Interviewer: The target is an excisionase family DNA binding protein from Acidobacteriaceae.

Target sequence: MEKKSAGSVRSRTNRPVHLEPLYDSHEVAAQYRISEKSLHRWARMGMIPAVKCGRLWRFRKSAIDRWMNSRIAS

Starting nanobody, numbered sequentially: QVQLQESGGGLVQAGGSLRLSCAASGSSISGSVSGWYRQAPGKQRELVAAIASPSNIRYANSVKGRFTISRDNAANTVYLQMNSLKPEDTAVYYCNVDLRSRSGIWLEYWGQGTQVTVSS

Designer: The structures and binding outcomes here are all computed, not measured.

Interviewer: In the binder's CDR2, Asn56 touches target Met47 and hydrogen-bonds to its backbone. Is Asn56Met beneficial, detrimental or neutral?

Designer: Predicted to be detrimental. Methionine keeps the contact but loses the hydrogen bond, which probably matters here.

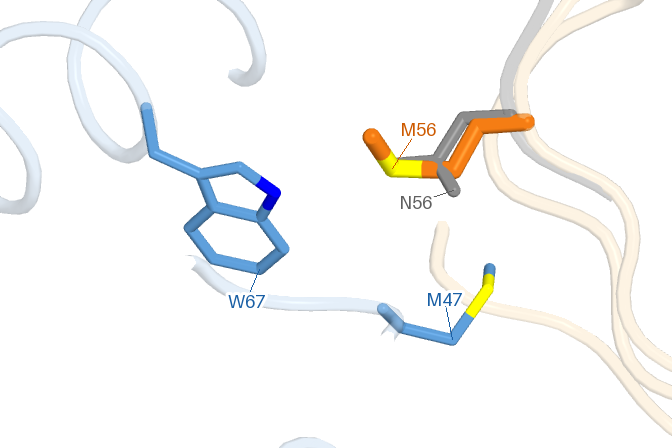
Asn56Met near target Met47 and Trp67, with the old side chain gray, the new one orange and target residues blue. Dashes in these pictures mark polar contacts in a single prediction; the discussion ignores those that don't recur across predictions.

Interviewer: Binder Ala50, also in CDR2, rests against target Met45. Does Ala50Val retain less affinity than the running best?

Designer: Yes, far less is predicted. Valine meets target Met47 instead, while binder Ala52 loses that contact and binder Glu108 loses its hydrogen bond to target Ser38. The branched side chain may crowd a snug fit.

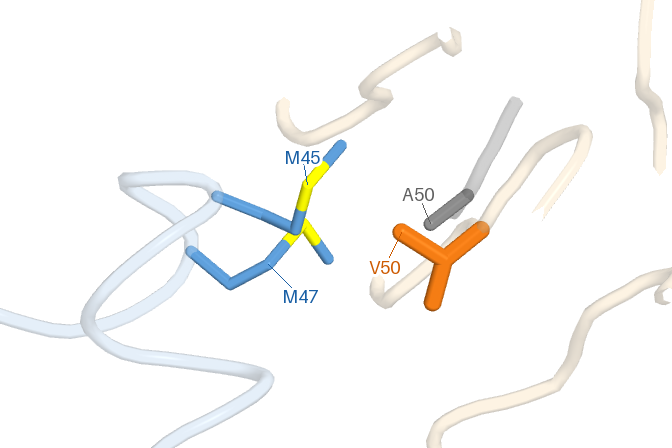
Ala50Val with target Met45 and Met47.

Interviewer: Binder Ser53 grazes target Arg71. What is the net effect of Ser53Phe?

Designer: A predicted loss. The ring reaches target Trp67, and binder Glu108 gains a salt bridge to target Lys37, but binder Arg58 lets go of target Met45. Accommodating the ring may shift CDR2.

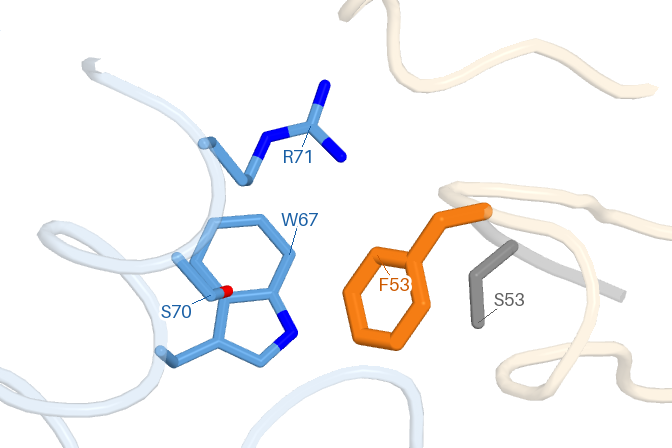
Ser53Phe with target Trp67, Ser70 and Arg71.

Interviewer: Binder Ser28, in CDR1, only brushes target Ala73. Any penalty from Ser28Ala?

Designer: No real penalty or bonus is predicted. Alanine makes no lasting contact, suggesting a peripheral position, though binder Glu108 loses its bond to target Ser38. The starting sequence remains the running best.

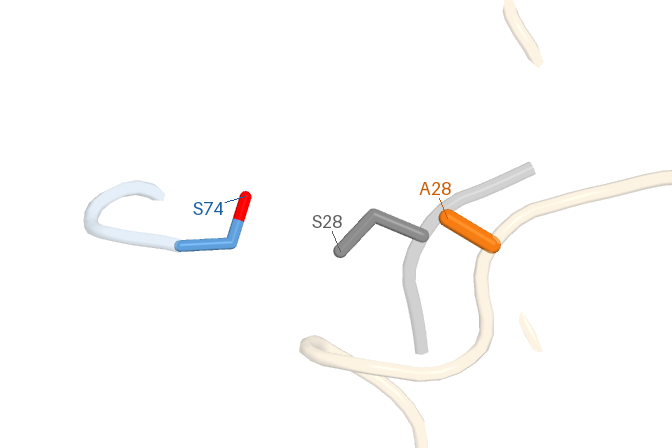
Ser28Ala with target Ser74.

Interviewer: Binder Asp98, in CDR3, forms a salt bridge with target Arg41, and both touches and hydrogen-bonds to target Trp42. How would you label Asp98Glu?

Designer: Predicted beneficial, and it becomes the running best. Glutamate keeps those interactions and adds a hydrogen bond to target Ser38, while binder Arg100 settles against target Tyr32. The extra length probably brings the same charge within better reach of this helix.

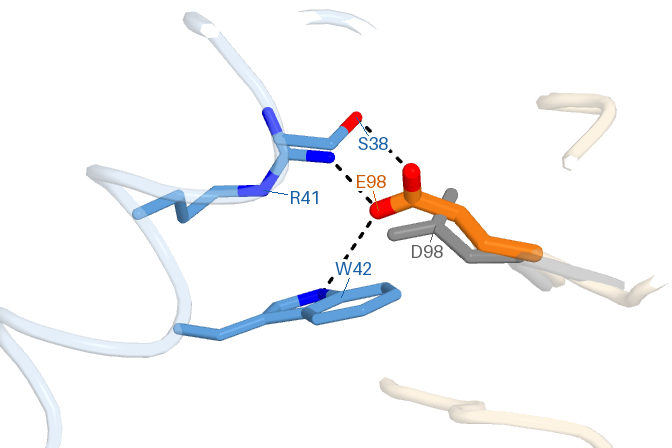
Asp98Glu with target Ser38, Arg41 and Trp42.

Interviewer: Binder Ser103 has a backbone hydrogen bond to target Arg33. Does Ser103Glu hold less affinity?

Designer: No, about the same is predicted, so it isn't kept. The bond persists, presumably because it doesn't depend on the side chain, and no salt bridge appears.

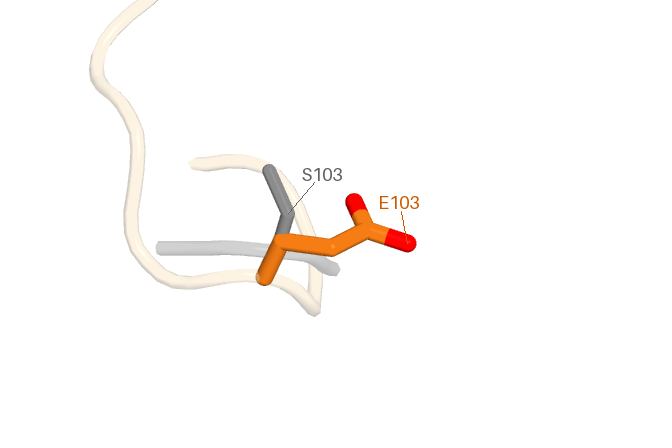
Ser103Glu, with no target residue close enough to draw.

Interviewer: Binder Trp106, in CDR3, nestles among target Tyr32, Ile34, Trp42, Trp67, Met68 and Arg71, and pairs backbones with target Arg33. What does Trp106Leu do overall?

Designer: It brings a large predicted loss, and the complex can't be modelled reliably. Leucine is hydrophobic too, but probably too small for this pocket.

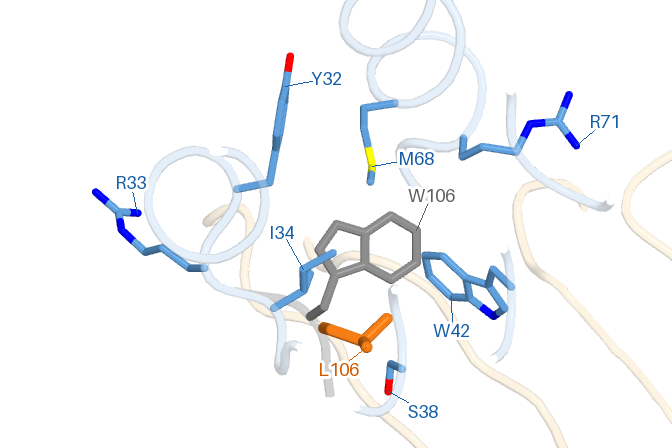
Trp106Leu with target residues including Ile34, Trp42 and Met68.

Interviewer: Is there a penalty for Trp106Gly, which removes that side chain altogether?

Designer: Yes, a heavy predicted penalty. The backbone bond survives and binder Arg100 gains one to target Tyr32's backbone, but the pocket contacts vanish and binder Gly106's neighbour Ile105 leaves target Arg33. Hydrogen bonds apparently can't replace the buried ring.

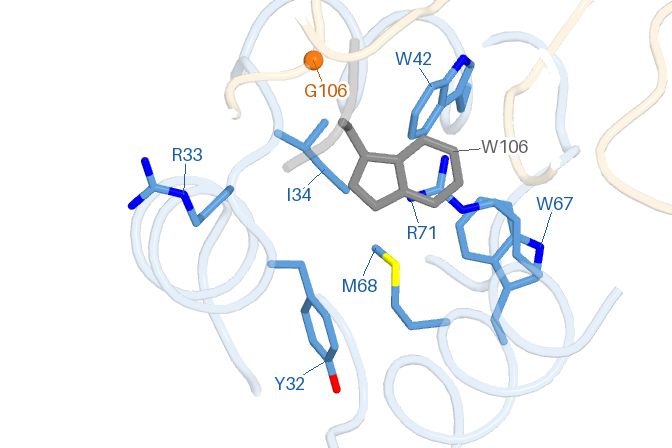
Trp106Gly with target residues including Arg33, Ile34, Trp42 and Met68.

Interviewer: Binder Arg100 lies against target Tyr32. Beneficial, detrimental or neutral for Arg100Tyr?

Designer: Beneficial in the predictions, making a new running best. Tyrosine leans on target Ile72, and binder Ser30 gains a hydrogen bond to target Ser74's backbone. A ring plausibly suits that hydrophobic surface, and shedding positive charge may help on an arginine-rich target.

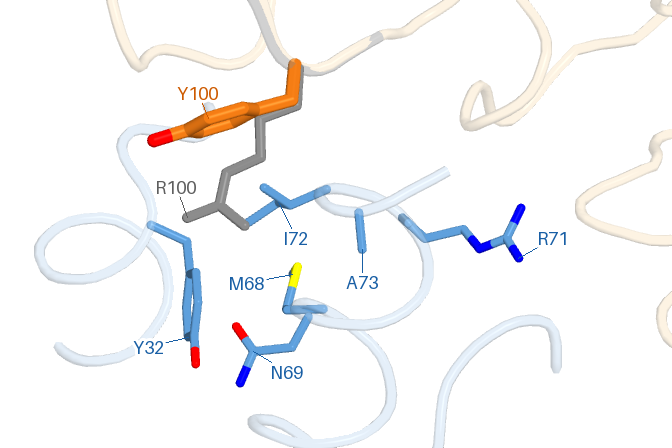
Arg100Tyr with target residues including Tyr32, Met68 and Ile72.

Interviewer: Binder Arg58 touches target Met45 and Gly46 and hydrogen-bonds to their backbones, Leu99 has no stable contact, and Ile105 touches target Arg33. Do Arg58Lys, Leu99Thr and Ile105Gln together leave less affinity?

Designer: Yes, much less is predicted. Lysine touches target Gly46 and Met47 without those hydrogen bonds, and neither other new residue holds a contact. Binder Tyr37 also loses its packing with target Arg41. Losing arginine's branched hydrogen-bonding tip is a plausible cause, but the substitutions aren't separated.

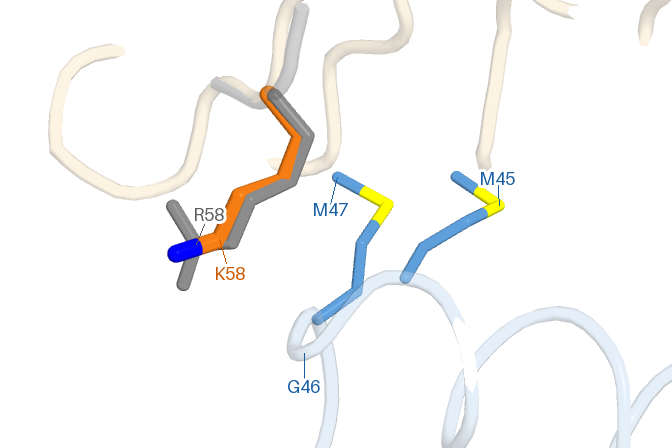
Arg58Lys with target Met45, Gly46 and Met47.

Interviewer: Binder Ala50 touches target Met45, Tyr100 touches target Ile72, and Glu108 forms a salt bridge with target Arg41. What is the net effect of Ala50Val, Tyr100Val and Glu108Gln?

Designer: A large predicted loss, with no dependable arrangement of the complex. Ala50Val already fared badly alone, so we can't tell what removing the ring or the charge costs.

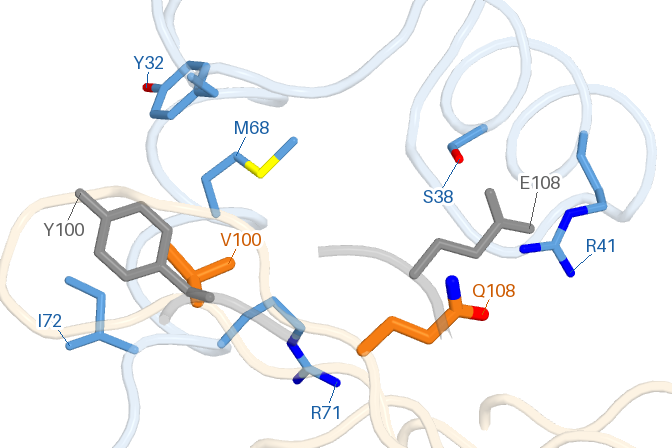
Tyr100Val and Glu108Gln with target residues including Ser38, Arg41 and Ile72.

Interviewer: Binder Trp106 now contacts target Tyr32, Arg33, Ile34, Trp42, Met68 and Arg71. Any penalty from Trp106Phe?

Designer: Yes, a severe one is predicted, and the binder's placement is uncertain. Taken with leucine and glycine, this suggests the pocket needs tryptophan's full size and shape, beyond just an aromatic ring.

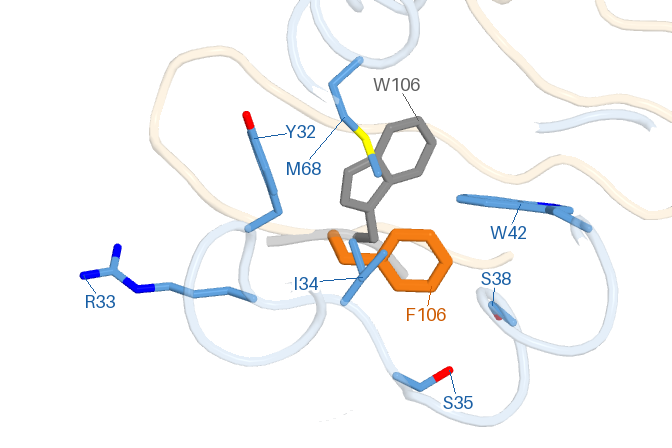
Trp106Phe with target residues including Tyr32, Ile34, Trp42 and Met68.

Interviewer: Binder Ser32, in CDR1, skims target Arg71. Which label fits Ser32Ala?

Designer: Predicted neutral, so the running best stands. Alanine makes the same glancing contact, though binder Trp106 loses touch with target Tyr32. The hydroxyl seems dispensable.

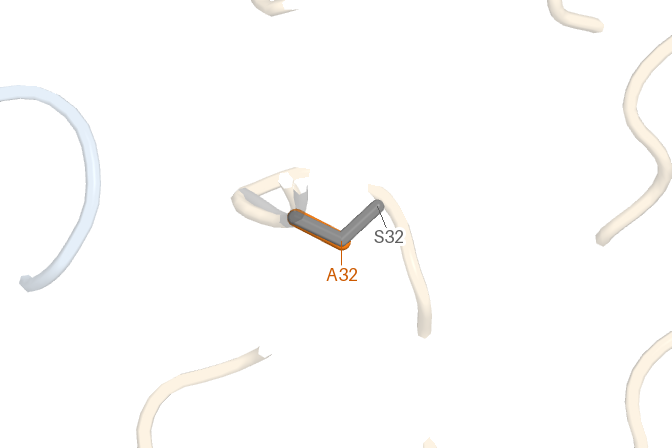
Ser32Ala, with no target residue close enough to draw.

Interviewer: Binder Asn56 still touches and hydrogen-bonds to target Met47. Does Asn56Ser retain less affinity?

Designer: Yes, the prediction is lower. Serine hardly reaches Met47 and makes no hydrogen bond, and binder Arg58 releases target Met45. Together with the methionine result, this suggests the position needs both polarity and reach.

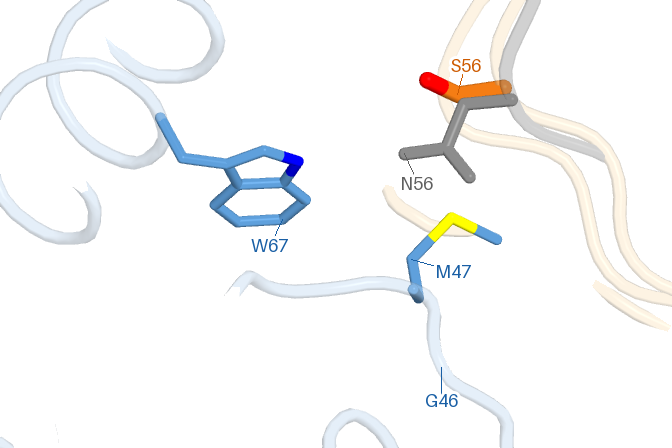
Asn56Ser with target Gly46, Met47 and Trp67.

Interviewer: Binder Gly31 grazes target Arg71 and Ser74, Ser103 now just brushes target Arg33, and Ile105 rests on that same arginine. What is the net effect of Gly31Tyr, Ser103Glu and Ile105Gln?

Designer: A predicted gain, and all three join the running best. Tyr31 lies against target Arg71 and Ala73, with a backbone hydrogen bond to the former. Glu103 makes a backbone bond to target Arg33, which Gln105 both touches and hydrogen-bonds to. Binder Ser30 loses its bond to target Ser74.

The added surface and hydrogen bonds may outweigh that loss, but no single substitution earns the credit. Ser103Glu was neutral alone earlier, and Ile105Gln also appeared in a losing design.

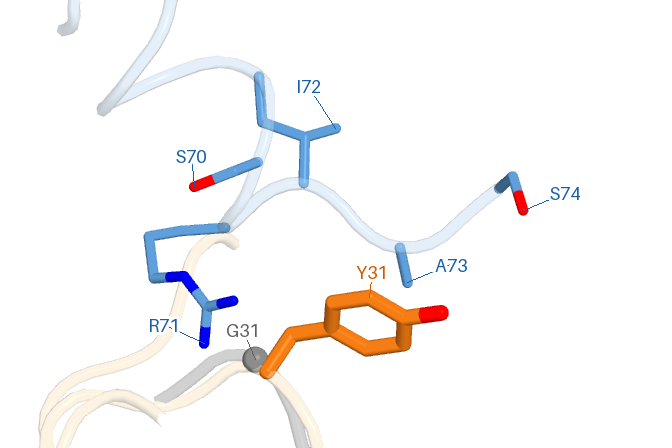
Gly31Tyr with target residues including Arg71, Ala73 and Ser74.

Interviewer: Binder Ala52 touches target Met47 and has a backbone hydrogen bond to target Arg71. Any penalty from Ala52Asp?

Designer: Yes, a penalty is predicted. Aspartate keeps those interactions and adds a salt bridge to target Arg71 and a hydrogen bond to target Trp67. However, binder Val33 and Asn56 lose their packing with target Met47, and binder Tyr31 loses its backbone bond. Fitting a charge beside this hydrophobic patch probably costs more than it returns.

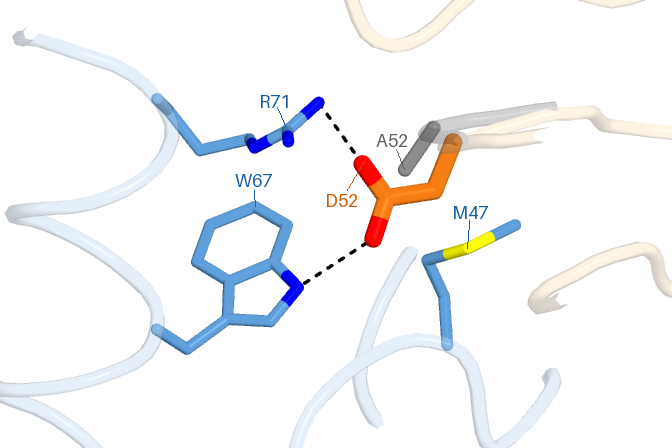
Ala52Asp with target Met47, Trp67 and Arg71.

Interviewer: Which design is best overall?

Designer: The one carrying Gly31Tyr, Asp98Glu, Arg100Tyr, Ser103Glu and Ile105Gln. It is predicted to bind far better than the start, with a confidently modelled interface.

Its sequence: QVQLQESGGGLVQAGGSLRLSCAASGSSISYSVSGWYRQAPGKQRELVAAIASPSNIRYANSVKGRFTISRDNAANTVYLQMNSLKPEDTAVYYCNVELYSREGQWLEYWGQGTQVTVSS

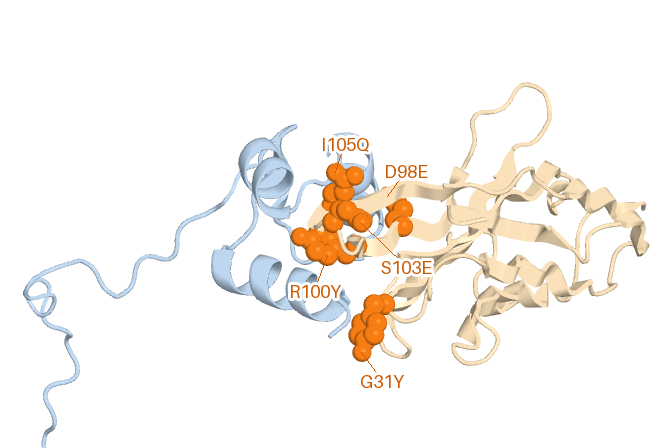
The whole final complex, with the target pale blue, the binder pale orange and the side chains that differ from the start as orange spheres.

Interviewer: What does this target want from a binder?

Designer: The predictions favor tryptophan at binder position 106, filling the pocket around target Ile34, Trp42 and Met68. Binder Glu98 supplies a long acidic side chain for target Ser38, Arg41 and Trp42, with binder Glu108 and Tyr37 also engaging Arg41.

Around target Met45 to Met47, they favor small alanines at binder positions 50 and 52, beside hydrophobic Val33 and Leu47, with binder Asn56 and probably Arg58 bonding to the target's backbone. At the edges, binder Tyr100 suits target Ile72, while binder Tyr31, Glu103 and Gln105 are supported only as a set.

They argue against shrinking binder Trp106, giving up Asn56's hydrogen bond, or adding bulk at binder positions 50 and 53 or an acid at 52, even when that creates new contacts.